Side-chain edits to a minibinder against a glutaredoxin-like protein

The starting design was an 86-residue, three-helix minibinder that lay with its first two helices against a glutaredoxin-like protein from Leuciscidae. All structures and effects on binding described here were computed rather than measured.

Target sequence: MLLSSVFRRLCTSTQRPVLLLFTKDPCPLCDEAKAALEPYTHRVQLQEVDITLPENRVWFDRYRYHIPVFHLNGQFLMMHRVNATLLEKRLDEATTTGQ

Starting design: SEIKALYAMLMRIMDRIEEIDRLEPSEEVLNLFAELGKIFMALQEVDAADDEDADEKAEKLWNKANKLWEKARKLEYEVKKRRKNQ

This is the structural model for those sequences.
């Protein structure tokens, strides 16, 4: 009973989903995207990926004409700008699926 | 879903254009990337809105994606043919 309760809590107590933001410097649209993401800081773990770094060449080749690009939990979400409606929809889906 | 499948198709098109770009950068490649971006943006709006006519809108985007795929395939053939002649 107690061990089952603790296990269930640990399995459902997932960390906030990771939101990857593919960026470069300078990138005015990336700056706008970060500002638009401020309301969501309690719902996501924002991680920036600078596509110009040598270790990120795959992402540079893929996304250099589309930045900013966003992945949620490793899956493509949106590009060019934050779509708040879509982000909220996908965050809600991630919470429901994570149950 | 049809939307999920269309995202997957757009990702496959992106992979193809990326390969062509790696072989031979060109204005044609830049135009393919631009067209792909427009389709992604339109799909994101359909996905977000999820209106009563979402299936019809997705079908129109499928048609645009298929045409883009054919353009990419044609360019890929031309690029690979040139590389074999080098």
């Amino acid at each position: 009973m107690l061990l089952s309760s603790v296990f269930r809590r640990l399995c459902t107590s997932t960390q906030r989903p990771v939101l990857l933001l593919f960026t470069k410097d300078p990138c005015p649209l990336c700056d706008e995207a970060k500002a638009a993401l401020e309301p969501y800081t309690h719902r996501v773990q924002l991680q920036e990926v600078d596509i110009t770094l040598p270790e990120n060449r795959v992402w540079f080749d893929r996304y250099r004409y589309h930045i900013p690009v966003f992945h949620l939990n490793g899956q493509f979400l949106m590009m060019h700008r934050v779509n708040a409606t879509l982000l909220e929809k996908r965050l809600d889906e991630a919470t429901t699926t994570g149950q | 879903s049809e939307i999920k499948a269309l995202y997957a198709m757009l990702m496959r098109i992106m992979d193809r254009i990326e390969e062509i770009d790696r072989l031979e950068p060109s204005e044609e490649v830049l135009n393919l990337f631009a067209e792909l971006g427009k389709i992604f943006m339109a799909l994101q709006e359909v996905d977000a809105a999820d209106d009563e006519d979402a299936d019809e809108k997705a079908e129109k985007l499928w048609n645009k994606a298929n045409k883009l795929w054919e353009k990419a395939r044609k360019l890929e053939y031309e690029v690979k043919k040139r590389r074999k002649n080098q």

Helix 1 reached the target's F76 and its D61 to R64 segment. Helix 2 ran from the target's Y65, across the strand bearing F76 and M79, to the helix carrying L86, K89 and R90. Each trial edited the current lead, initially the starting design, and was compared with it. Edited positions always belong to the binder.

Trial 1. D21A+Q44M altered both contacting helices. D21 had formed a salt bridge with the target's R64, while Q44 had packed against target M78 and L86 and hydrogen-bonded to the backbone of M79. The result was a large predicted loss. M44 kept the packing without the hydrogen bond, and A21 made no stable contact. Either missing polar interaction could have been responsible.

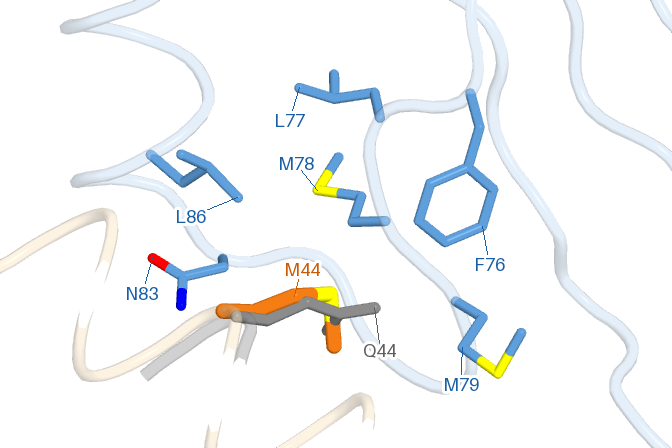
Q44M near target M78, M79 and L86, with the old side chain in gray, the new one in orange and target residues in blue. Dashes in these pictures mark polar contacts in a single prediction; the discussion ignores those that don't recur across predictions.

Trial 2. R22D reversed the charge of a helix 1 arginine that had paired with the target's D61. The predicted effect was negative. D22 placed one carboxylate near another, probably turning attraction into repulsion.

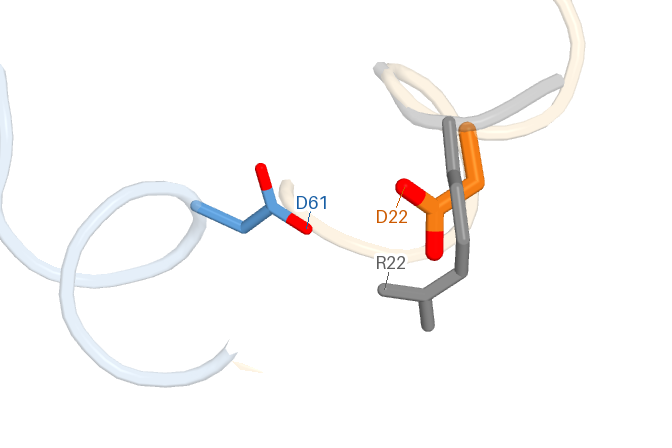
R22D beside target D61.

Trial 3. E45D+D47N+A48R changed the end of helix 2. E45 had hydrogen-bonded to target N83, and A48 had rested against T85 and L86. D47 had touched target L86, bridged to K89 and R90, and hydrogen-bonded to K89 through its backbone. The combination was predicted to be very harmful, and no reliable binding position emerged. Removing an acid and adding a bulky arginine near two basic target residues may explain this, although no edit was isolated.

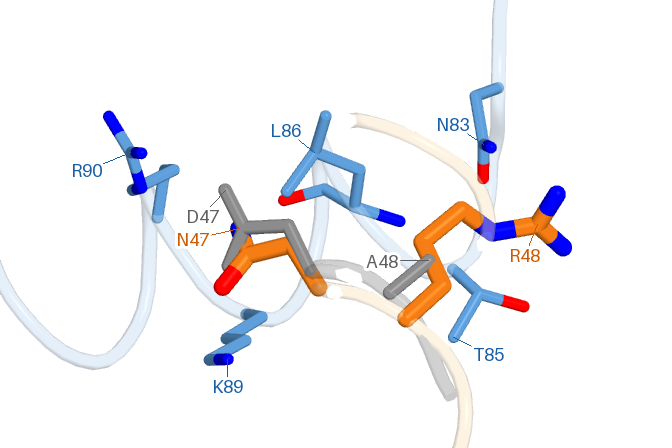
D47N and A48R, overlaid on the earlier design's pose, near target T85, L86, K89 and R90.

Trial 4. L30I+F40R+D47E spanned helix 2, where L30 had contacted target Y65, F40 had lain against F76 and M79, and D47 had paired with K89 and R90. These edits were expected to reduce affinity sharply, and the binder could not be placed with confidence. A charged arginine on a hydrophobic patch was the likeliest cause, though the two conservative edits may have contributed.

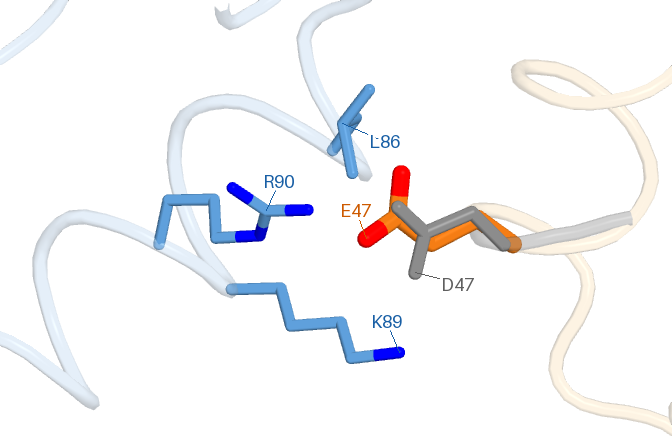
D47E, overlaid on the earlier design's pose, near target L86, K89 and R90.

Trial 5. G37T+F40Y enlarged two residues in mid-helix 2. G37 had only grazed target H66, M79 and H80, and F40 had packed against F76 and M79. A large predicted loss followed, with the arrangement of the complex left uncertain. Threonine may have crowded a close approach, or the tyrosine hydroxyl may have suited its nonpolar surroundings poorly.

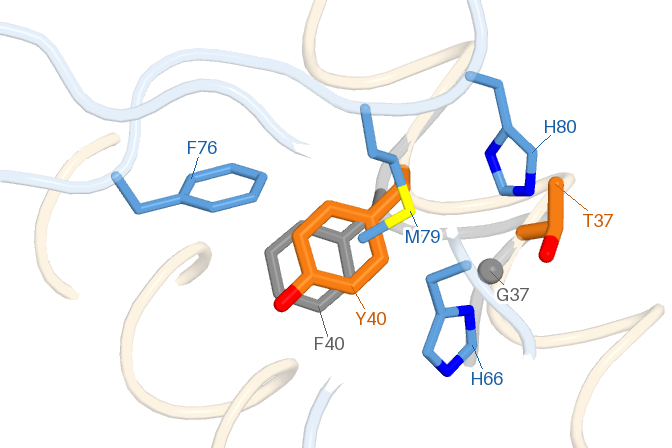
F40Y and G37T among target H66, F76, M79 and H80.

Trial 6. E18D shortened a helix 1 glutamate that had packed against target D61 and R62, forming a salt bridge with R62 despite the nearby negative charge of D61. The edit was predicted to be harmful. D18 scarcely reached either residue, suggesting that an acid here needed the extra methylene to meet its partner.

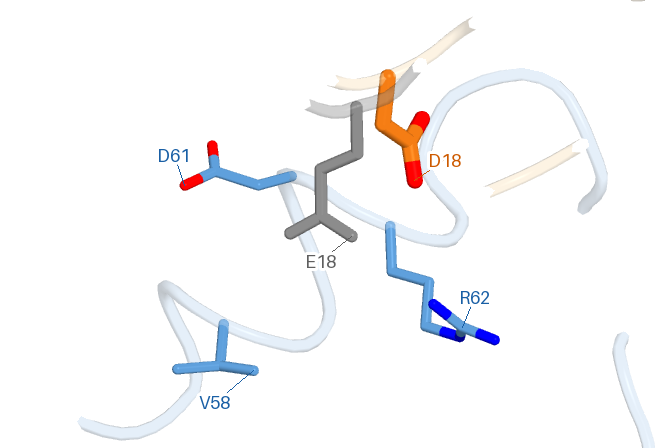
E18D near target D61 and R62.

Trial 7. Y7M+F40N+Q44A replaced two aromatic residues that had touched target F76, with F40 also meeting M79, and the glutamine that had bonded to the M79 backbone. The predicted effect was strongly negative, and no dependable pose was found. Reduced hydrophobic cover and removal of the hydrogen-bonding amide were both plausible causes.

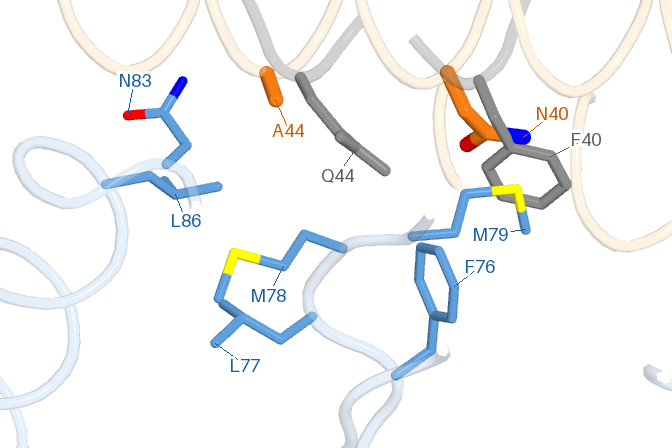
Q44A and F40N near target F76, M78, M79 and L86.

Trial 8. M14L+L30M exchanged hydrophobic residues on helices 1 and 2. M14 had packed against target R62 and Y63, and L30 against Y65. The pair gave a predicted gain and became the current lead. Both new residues kept the same partners, and the binder's F33 acquired a backbone hydrogen bond to target H66. The helices may have settled more closely against this region, but neither edit could be credited alone.

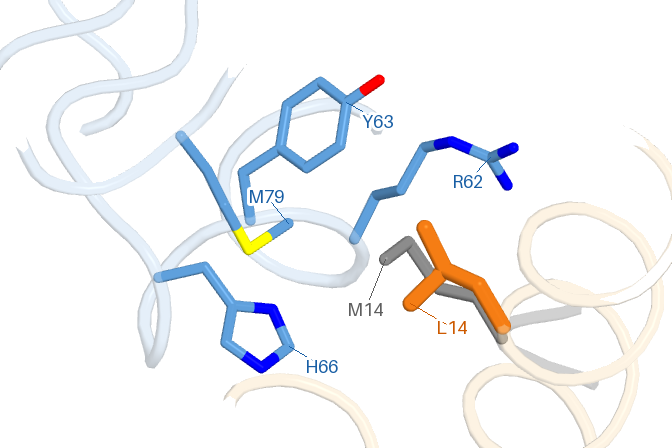
M14L near target R62, Y63, H66 and M79.

Trial 9. F40Y, now by itself, added a hydroxyl to the ring that had lain against target F76 and M79. It was expected to reduce affinity greatly, and the complex had no trustworthy pose. The site apparently could not accommodate the added polarity or length, which may also have accounted for trial 5.

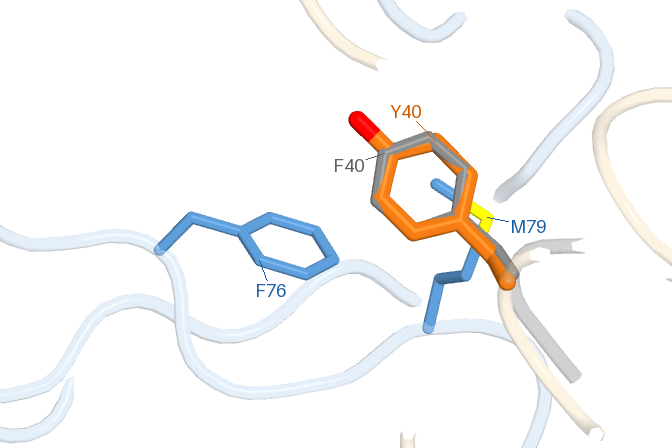
F40Y beside target F76 and M79.

Trial 10. Y7N+M11E+E18K edited helix 1. Y7 had contacted target F76, M11 had lightly brushed R62, Y63 and F76 in the current lead, and E18 had bridged to R62. The predicted loss was large, with the binder's placement unresolved. Lysine probably opposed the target's R62, while the other edits put polar groups beside its F76.

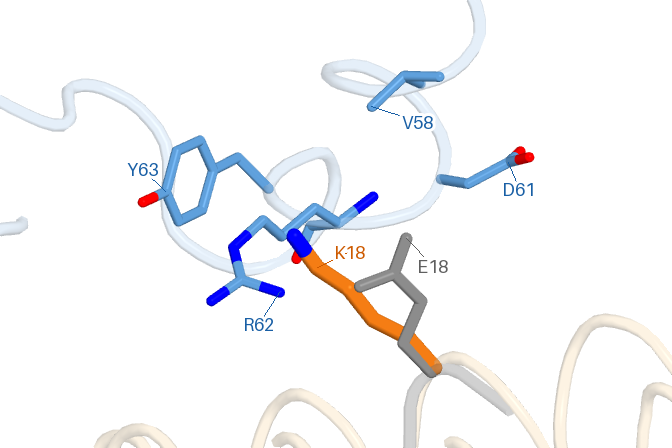
E18K, overlaid on the earlier design's pose, near target D61, R62 and Y63.

Trial 11. M11D+Q44D+A72I touched all three helices. M11 had made marginal contacts around target F76, Q44 had met M78, L86 and the M79 backbone, and A72 had no regular target partner. Together they were predicted to be very harmful, yielding no reliable complex. Aspartate is shorter than glutamine and lacks its hydrogen-bond donor, and both new charges may have been costly near hydrophobic groups.

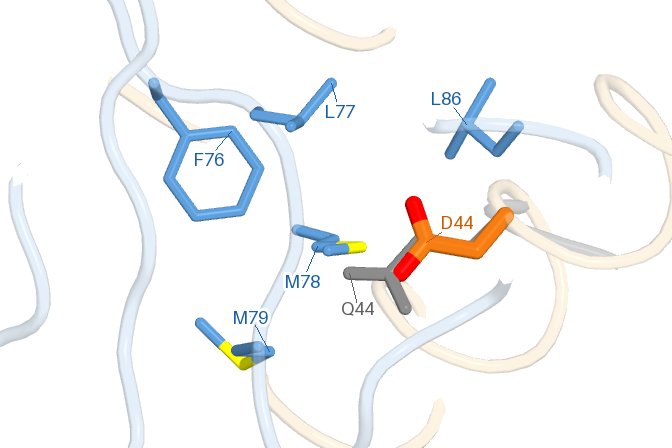
Q44D, overlaid on the earlier design's pose, near target M78, M79 and L86.

Trial 12. M41N+D47Y replaced the helix 2 methionine that had packed against target M79 and H80 and the aspartate that had paired with K89 and R90. The predicted effect was again strongly negative, and the binding position was uncertain. Tyrosine cannot form those salt bridges and asparagine offers little nonpolar surface, so either edit might have sufficed.

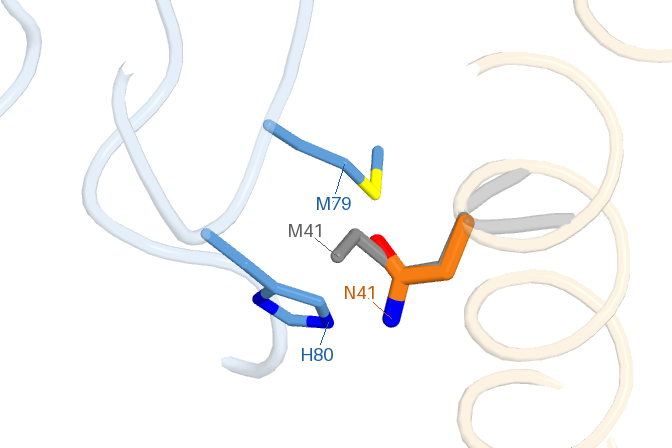
M41N, overlaid on the earlier design's pose, beside target M79 and H80.

Trial 13. M11I+D21G+F40Y changed a light contact with target R62, Y63 and F76, the acid paired with R64, and the ring against F76 and M79, respectively. This set brought a large predicted loss and no credible pose. Since F40Y alone had done the same, little could be learned about the other edits.

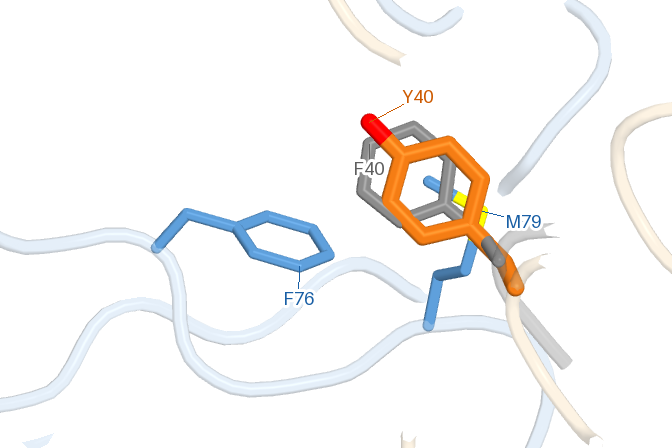
F40Y with target F76 and M79.

Trial 14. F33M replaced a helix 2 phenylalanine that had packed against target Y65 and H66 and bonded to H66 through its backbone. The edit was expected to enhance affinity and was carried into the current lead. M33 kept both packing partners without the hydrogen bond. The binder's D21 gained packing and a hydrogen bond with target Y65, while its M41 lost contact with M79. A slimmer, flexible side chain may have let this target loop sit closer to helix 1.

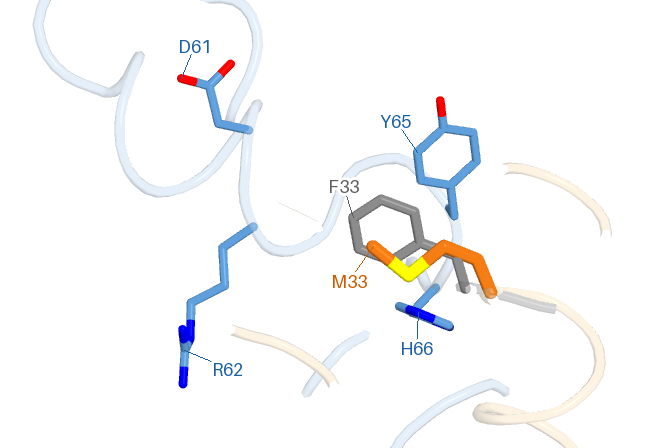
F33M near target R62, Y65 and H66.

Trial 15. F40M+E45D+A58V altered the ring against target F76 and M79, the glutamate bonded to N83, and a helix 3 alanine without lasting target contact. The combination was predicted to be helpful and became the current lead. M40 preserved the packing, D45 kept target N83 and added a salt bridge to R81, and the binder's V58 made no steady contact. Binder V29 now reached target Y65, and binder E18 no longer lay close to the charge of D61. The new bridge was a plausible contributor, though not isolated. The presence of E45D here also pointed to the other two edits in trial 3.

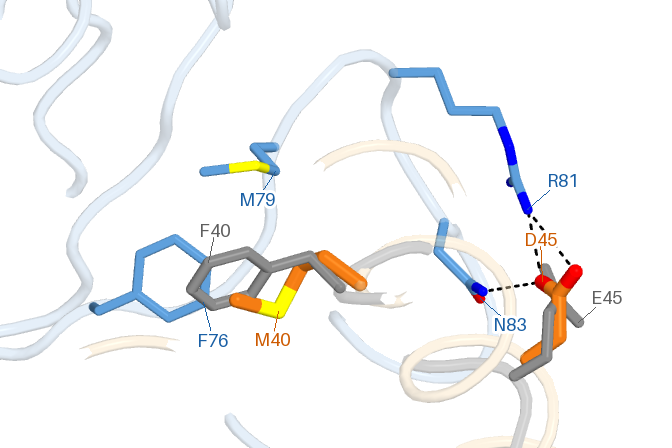
F40M and E45D near target F76, M79, R81 and N83.

Trial 16. A48Q+D50I changed the alanine against target T85 and L86 and a loop aspartate that had just reached K89. A large predicted loss resulted. Q48 kept its partners and added packing and a hydrogen bond with target N83, binder M41 reached R81, and I50 had no stable contact. However, binder D21 and V29 both lost target Y65. The larger residue at 48 may have tilted the binder away from that end of the site, although D50I could also have mattered.

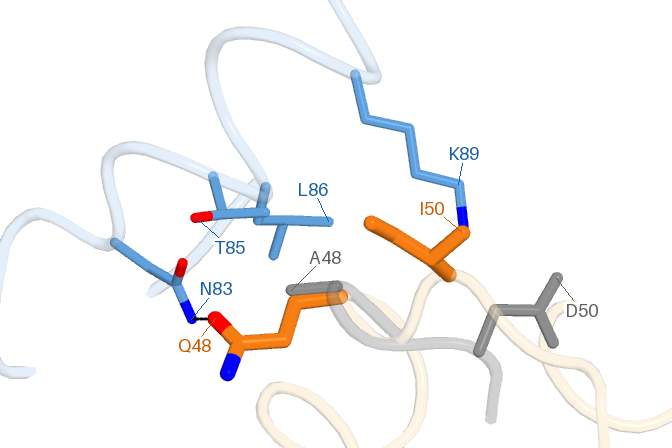
A48Q and D50I near target N83, T85, L86 and K89.

Trial 17. Y7M+D15Y+E18D replaced the tyrosine against target F76 and both helix 1 acids that had bridged to R62. They were expected to reduce affinity steeply, and no pose was well supported. E18D had already been unfavorable alone, and removing the second acid or the aromatic ring may have compounded this.

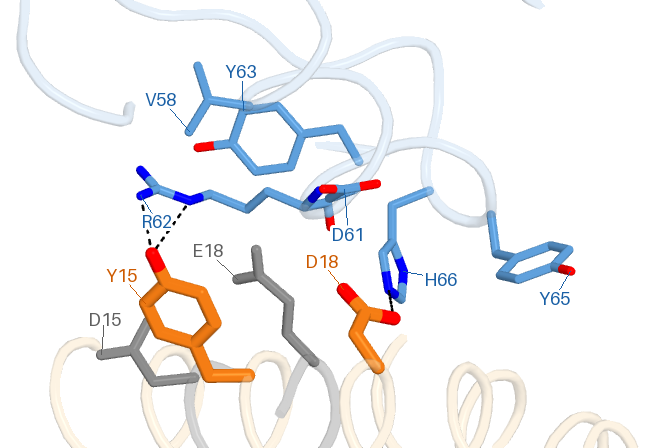
E18D and D15Y near target D61, R62 and Y63.

Trial 18. D15F alone replaced one of the acids paired with target R62. It was predicted to be harmless but no improvement, and was not kept. F15 packed against R62, while binder L14 lost target Y63. Packing of the ring on the arginine may have offset the missing salt bridge.

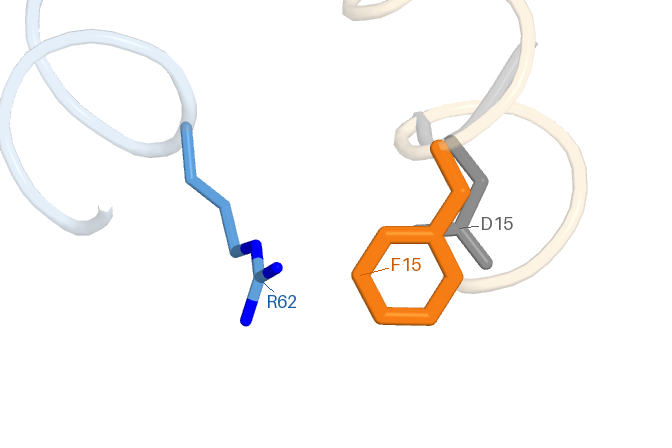
D15F beside target R62.

Trial 19. M30L+D45A+W69S changed the methionine against target Y65, the aspartate engaging R81 and N83, and a helix 3 tryptophan with no persistent target contact. The predicted effect was strongly negative. L30 still touched target Y65, but A45 lost both polar interactions and only skimmed N83. Binder V29 lost Y65, and binder E18 again approached the charge of target D61. Losing the acid was a likely cause, although removing the tryptophan may also have loosened the helical bundle.

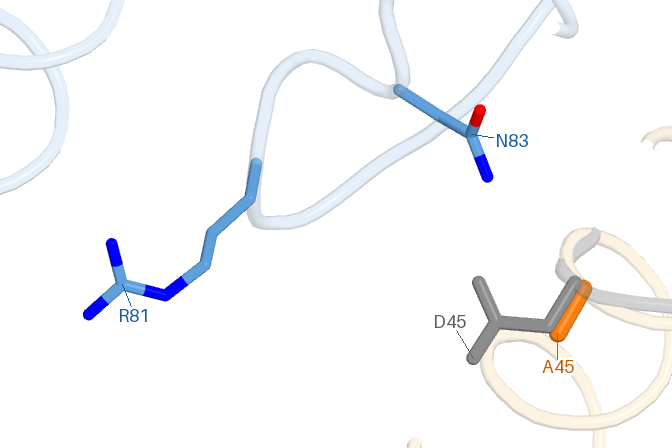
D45A near target R81 and N83.

The best design came from trial 15 and carried M14L+L30M+F33M+F40M+E45D+A58V. Its interface was modelled with confidence and represented a large predicted gain over the start.

Final design: SEIKALYAMLMRILDRIEEIDRLEPSEEVMNLMAELGKIMMALQDVDAADDEDADEKVEKLWNKANKLWEKARKLEYEVKKRRKNQ

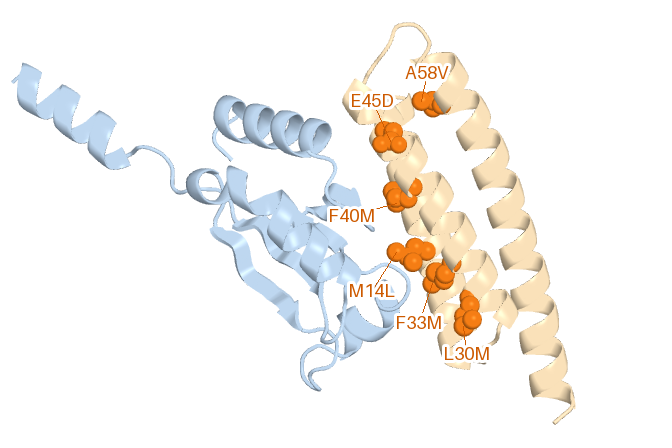
The final complex, with the target in pale blue, the binder in pale orange and side chains differing from the start as orange spheres.

For this target, the predictions favored a hydrophobic core bordered by well-placed acids. Binder Y7, M11 and M40 covered target F76, with methionine or phenylalanine acceptable at position 40 and tyrosine strongly disfavored. Binder L14 met target R62 and Y63, while V29, M30 and M33 gathered around Y65, with methionine preferred to phenylalanine at 33. Binder M41 rested on target H80.

Around this core, the predictions favored glutamate at binder position 18, long enough to reach target R62, whereas position 15 accepted aspartate or phenylalanine. Binder D21 served target R64 and Y65, D45 served R81 and N83, and D47 served K89 and R90. Glutamine at 44, bonding to the target's M79 backbone, and a small residue at 48 also appeared preferable, although the evidence for positions 21 and 44 to 48 came only from combined edits. The predictions argued against polar groups on the target's F76 patch, an acid at binder position 22 facing target D61, and added bulk that might cost the contacts with target Y65.